# Side-chain requirements of a minibinder against an NTF2 family protein

The starting design is a 93-residue minibinder, built from two helices and four strands, that sits against a nuclear transport factor 2 (NTF2) family protein from Oscillatoriales. All structures here are computed, and every effect on binding is a prediction rather than a measurement.

Target sequence: MTSQTLSNSTETILEFADLEEETVRRYFETMNGERFRDTAALFCEDGVLEAPLEETAVGPEAIATYLQAEAKGMTLQPKDVRIEPLEGDRLLVQVLGRVKTSLFSVNVGWQFVLNADRKIAVTTVRLLASPQEMLNLRPFTKYHQNRD

Starting binder: SEDEEEILDAARELLRILRRGGAEVEIIFHRLFRDKNGDLVLVMVVKQRRKSGKIRYFIFVIIKGEDGELYALVYESDDGVVDLARRIVERAQ

The binder's fourth strand pairs with the target backbone at Ser105. Its first helix lies against target Leu53, Glu70, Leu103 and Phe104, while its second helix and part of its sheet cover target Met134, Leu135 and Leu137. Each variant mutates the best binder so far, called the parent, and is compared with it.

## 1. Gln48→Arg/Leu84→Phe

In the binder, Gln48 on strand 2 has no stable target contact, and Leu84 on helix 2 only grazes target Leu135. The predicted effect is positive, and both mutations enter the parent. Arg48 forms a salt bridge with target Glu54 and a hydrogen bond to the target's Leu53 backbone, while Phe84 rests on target Pro131, Met134 and Leu135. Charge pairing and fuller hydrophobic burial could both contribute.

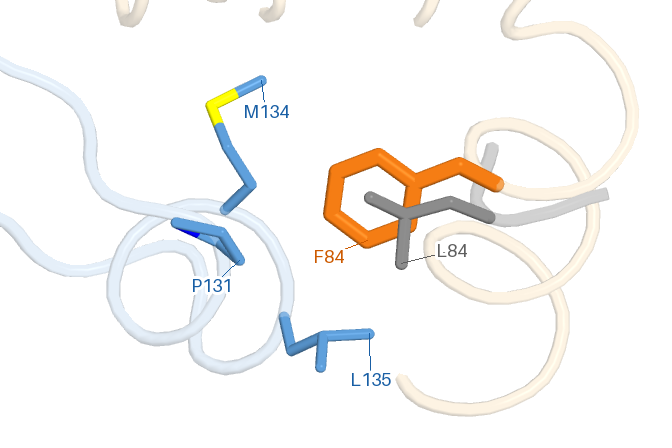
Leu84→Phe, with the old side chain in gray, the new one in orange, and target Pro131, Met134 and Leu135 in blue. Here and below, any dashes link polar atoms that lie close in one sampled model; the description keeps to bonds found in a majority of the models.

## 2. Glu13→Phe/Val74→Ala

Glu13 on helix 1 lies against target Leu103, and Val74 on strand 4 against target Leu127. This variant underperforms in silico. Phe13 reaches target Phe104 as well as Leu103, and Ala74 still meets target Leu127. The smaller alanine may pack less fully, but the contacts offer no clear explanation.

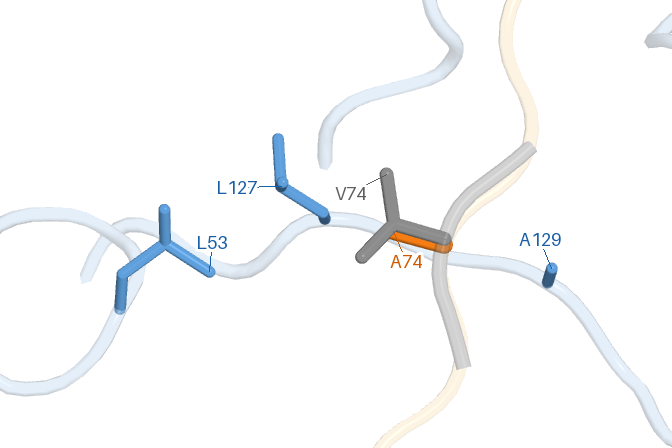
Val74→Ala near target Leu53, Leu127 and Ala129.

## 3. Ala10→Val/Tyr71→Met

Ala10 on helix 1 brushes target Leu103 and Phe104, while Tyr71 on strand 4 makes marginal contact with target Ser105. The pair is predicted to be harmless but brings no gain, so the parent stays. Val10 settles against both hydrophobic residues and Met71 against target Arg98 and Pro139, suggesting that extra packing does not automatically help.

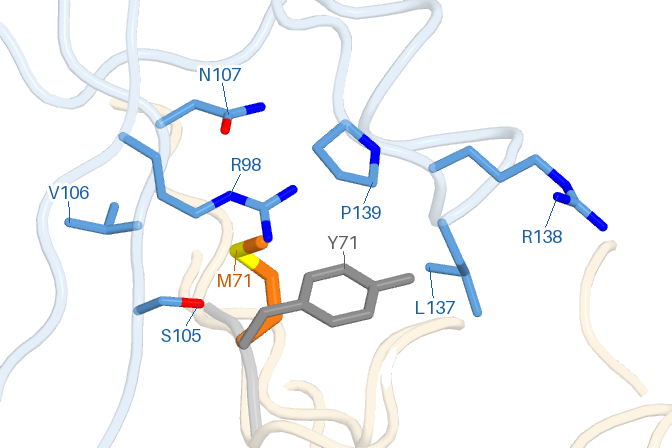
Tyr71→Met among target residues including Arg98, Ser105 and Pro139.

## 4. Arg56→Phe/Arg91→Gln

Arg56 on strand 3 forms a salt bridge with target Glu54. Arg91 on helix 2 leans on target Leu135 and hydrogen-bonds to target Asn136. Replacing both is predicted to be damaging. Gln91 stays on target Leu135 and bonds to its backbone. Phe56 touches target Glu54 but cannot pair with its charge, and the binder's Arg48 also loses its bridge there, a plausible source of the penalty.

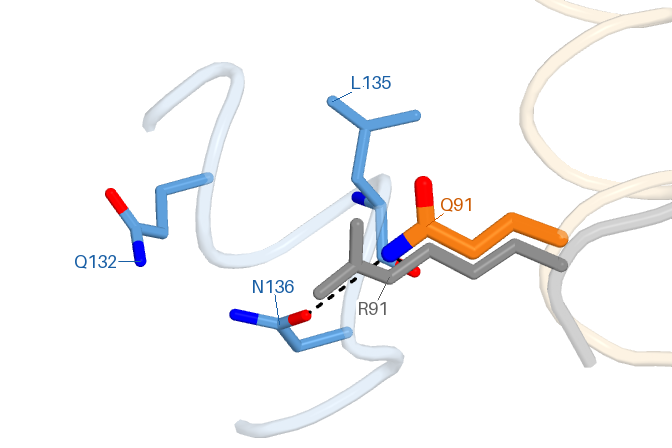
Arg91→Gln beside target Gln132, Leu135 and Asn136.

## 5. Arg91→Glu

Arg91, the binder's contact with target Leu135 and Asn136, now changes alone. The charge reversal is predicted to be tolerated, and the parent is retained. Glu91 scarcely reaches target Leu135, so this position seems to contribute little. By inference, Arg56→Phe is the likelier cause of the previous loss.

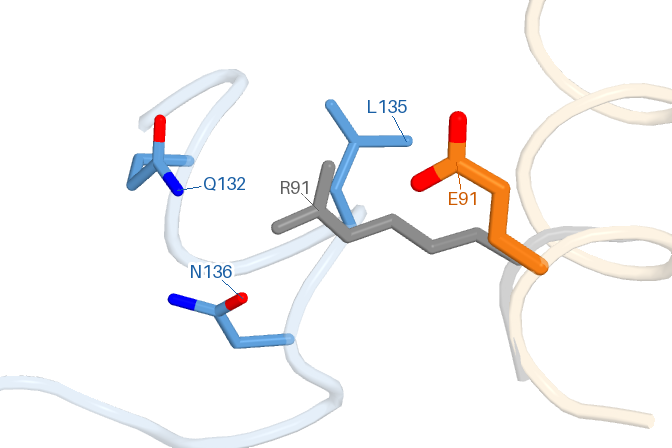
Arg91→Glu beside target Gln132, Leu135 and Asn136.

## 6. Arg50→Gln/Phe84→Val

Arg50 on strand 2 bonds to the backbone of target Leu53 and Glu54 and pairs with target Glu55. Phe84 covers target Pro131, Met134 and Leu135. The predicted effect is strongly negative. Gln50 has only a hydrogen bond to target Glu54, Val84 makes no lasting contact, and the binder's Arg48 loses its polar interactions. Weakening two separate patches at once probably explains the size of the drop.

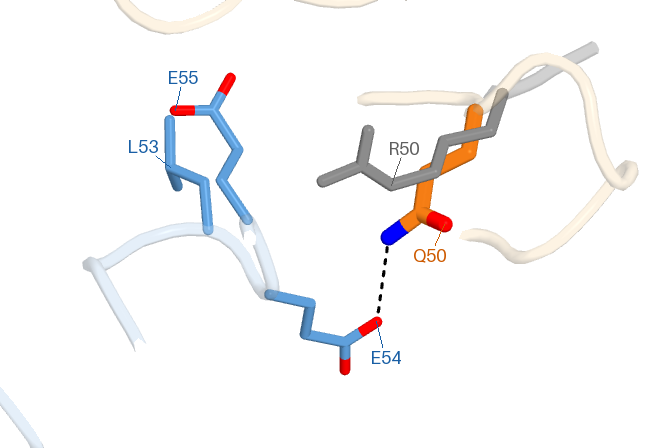
Arg50→Gln next to target Leu53, Glu54 and Glu55.

## 7. Asp9→Glu/Leu18→Tyr

Both positions lie on helix 1, where Asp9 skims target Leu103 and Leu18 rests on target Leu53. Together the mutations are predicted to be harmful. Glu9 and Tyr18 pack against those same partners, but the binder's Arg48 and Arg50 lose their hydrogen bonds to the target's Leu53 backbone. The bulkier tyrosine may disturb this loop.

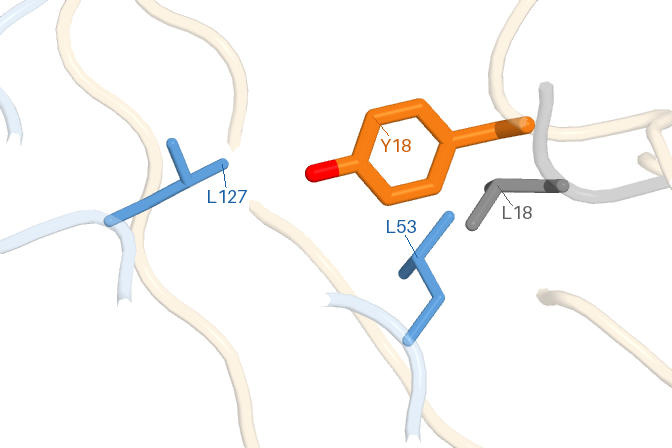
Leu18→Tyr near target Leu53 and Leu127.

## 8. Ile59→Ala/Ile88→Val

Ile59 on strand 3 and Ile88 on helix 2 both contact target Met134. In silico, the variant underperforms its parent. Val88 touches target Met134 and Leu135, but Ala59 hardly reaches the methionine. Shortening both side chains probably loosens the hydrophobic enclosure around it.

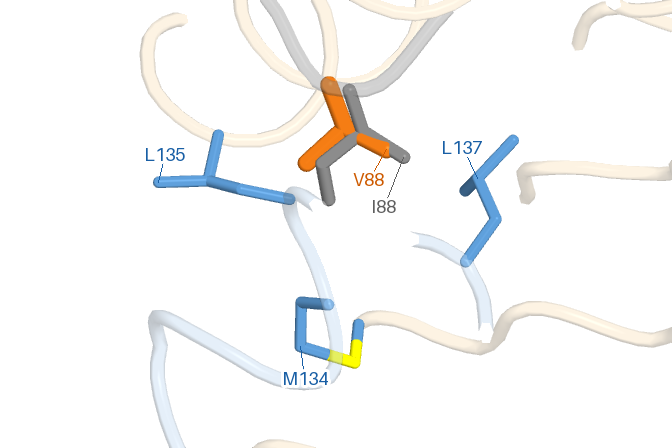
Ile88→Val facing target Met134, Leu135 and Leu137.

## 9. Asn37→Tyr/Ile63→Tyr

Asn37, in a binder loop, is just within reach of target Arg138, and Ile63 on strand 3 sits on target Leu137. The predicted effect is negative. Tyr37 remains peripheral, while Tyr63 bonds to the target's Leu137 backbone and lies along target Arg138. The binder's Val41 also loses contact with that leucine, so the hydrogen bond may not repay the lost nonpolar packing.

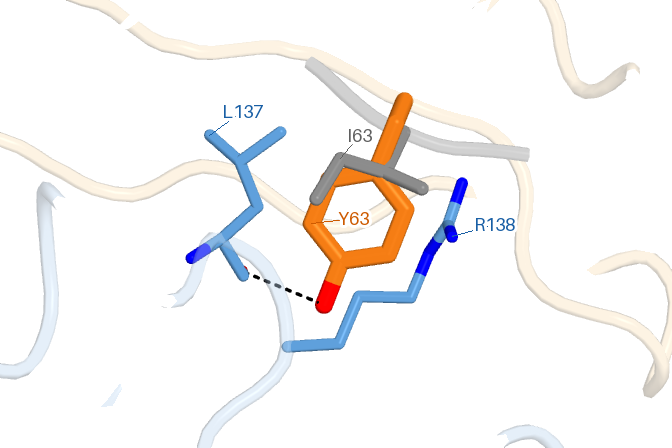
Ile63→Tyr beside target Leu137 and Arg138.

## 10. Asp9→Ser/Ile59→Leu

Asp9 has a glancing contact with target Leu103, and Ile59 packs against target Met134. These mutations are predicted to be damaging. Ser9 and Leu59 keep essentially the same contacts, leaving the result unexplained. One possibility is that β-branched isoleucine suits the strand better than leucine.

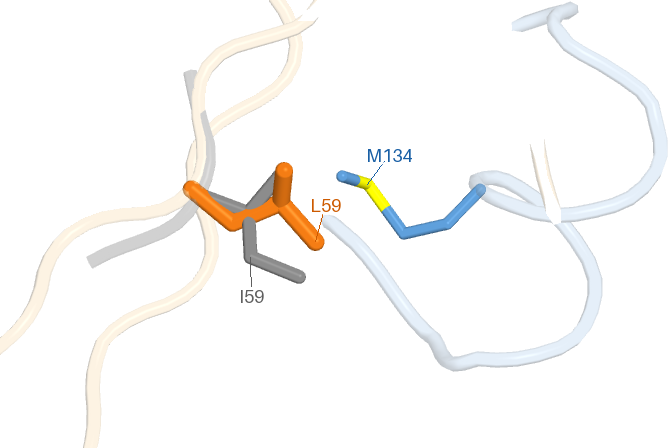
Ile59→Leu against target Met134.

## 11. Gly65→Tyr

Gly65 on strand 3 has no side chain and no consistent target contact. Tyrosine here is predicted to be advantageous, and this variant becomes the parent. Tyr65 hydrogen-bonds to the target's Leu137 backbone and packs against target Arg138, Pro139 and Lys142. The binder's Asp67 and Glu69 also gain salt bridges to that lysine. The ring appears to fill unused space and extend the interface along this target loop.

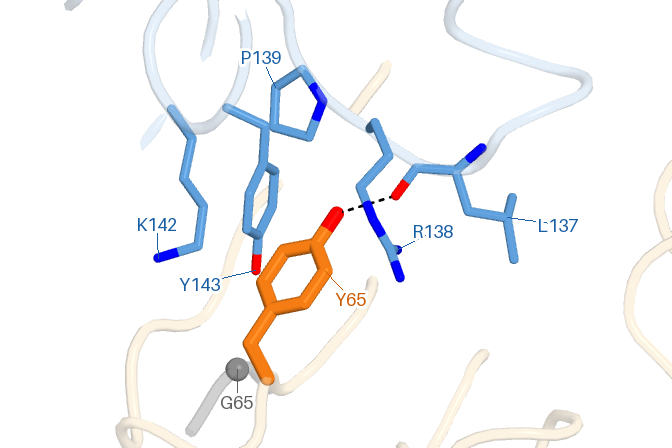
Gly65→Tyr beside the target stretch from Leu137 to Tyr143.

## 12. Arg16→Leu/Tyr65→Ile

Arg16 on helix 1 pairs with target Glu70, and Tyr65 engages the target loop from Leu137 to Lys142. The variant underperforms by a wide margin in silico. Neither Leu16 nor Ile65 holds a target contact. Leucine lacks the charge, and isoleucine lacks tyrosine's reach and hydroxyl, so both probably contribute.

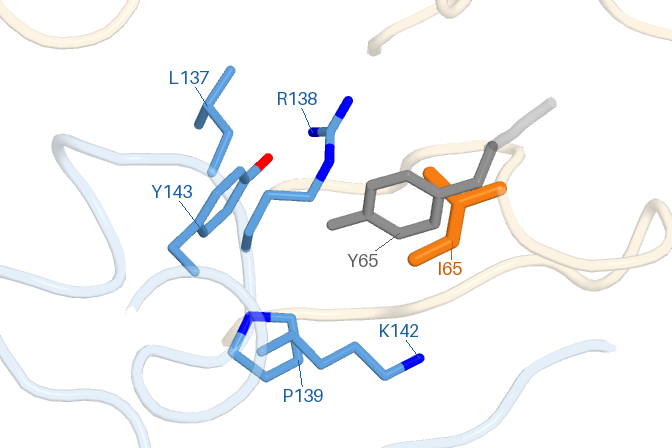
Tyr65→Ile near target Leu137, Arg138, Pro139 and Lys142.

## 13. Arg16→Lys

This mutation keeps the positive charge of Arg16, the binder's salt-bridge partner for target Glu70. The change is predicted to be harmful. Lys16 forms no persistent target contact, which suggests that the bridge needs arginine's longer reach and broad guanidinium group.

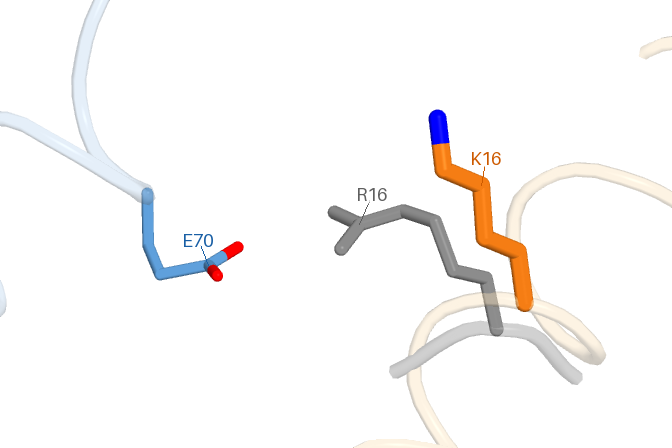
Arg16→Lys opposite target Glu70.

## 14. Leu70→Ser/Tyr71→His

On binder strand 4, Leu70 touches target Phe104 and pairs with the target's Ser105 backbone. Tyr71 now bonds to target Arg98 and Thr141 and packs against target Arg98, Ser105, Pro139 and Lys142. The predicted effect is neutral, leaving the parent in place. Ser70 preserves both contacts, while His71 bonds to target Ser105 and touches target Val106. The tolerance may reflect strand pairing that depends mainly on backbone atoms.

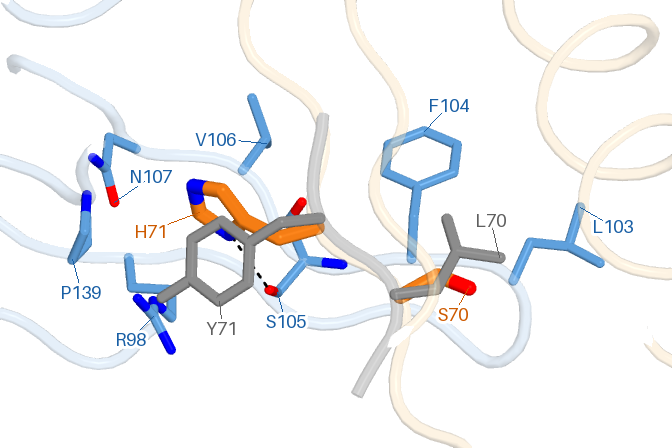
Leu70→Ser/Tyr71→His near target Arg98, Phe104, Ser105 and Val106.

## 15. Ile17→Arg/Tyr71→Met

Ile17 on helix 1 rests on target Leu53, and Tyr71 has its hydrogen bonds to target Arg98 and Thr141. The combination is predicted to be helpful, and both mutations are kept. Arg17 binds target Glu70 through a salt bridge and a hydrogen bond to its backbone. Met71 packs against target Arg98, Ser105, Val106 and Pro139. Earlier variants changing position 71 were neutral, making Arg17 the likelier contributor, although it is never tested alone.

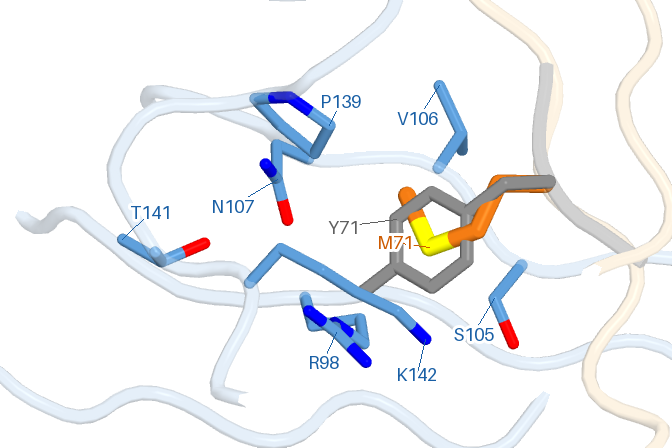
Tyr71→Met among target Arg98, Ser105, Val106 and Pro139.

## What the predictions favor

The best design is variant 15, carrying Ile17→Arg/Gln48→Arg/Gly65→Tyr/Tyr71→Met/Leu84→Phe. It far outperforms the starting binder in silico, and its interface is modeled with confidence.

Final binder: SEDEEEILDAARELLRRLRRGGAEVEIIFHRLFRDKNGDLVLVMVVKRRRKSGKIRYFIFVIIKYEDGELMALVYESDDGVVDFARRIVERAQ

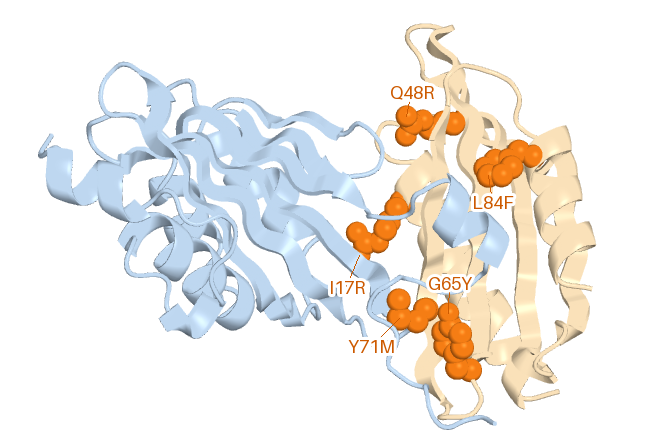
The final complex, with the target in pale blue, the binder in pale orange, and side chains that differ from the start as orange spheres.

The predictions favor arginines facing the target's acidic residues: binder positions 16 and 17 at Glu70, and 48, 50 and 56 at Glu54 and Glu55. The target's hydrophobic patch from Pro131 to Leu137 appears to need full-sized nonpolar partners, with phenylalanine at binder position 84 and isoleucine at 59, 63 and 88. Tyrosine at binder position 65, the only gain isolated to one mutation, supplies both a ring and a hydrogen bond to the adjoining target loop.

Backbone pairing between binder residues 70 and 72 and target Ser105 persists from start to finish, while the side chains at binder positions 70, 71 and 91 seem permissive. The predictions argue against lysine at binder position 16 and, less certainly because the mutations came in pairs, against removing the arginines at 50 or 56, shrinking the hydrophobic residues, or placing tyrosine at 18 or 63.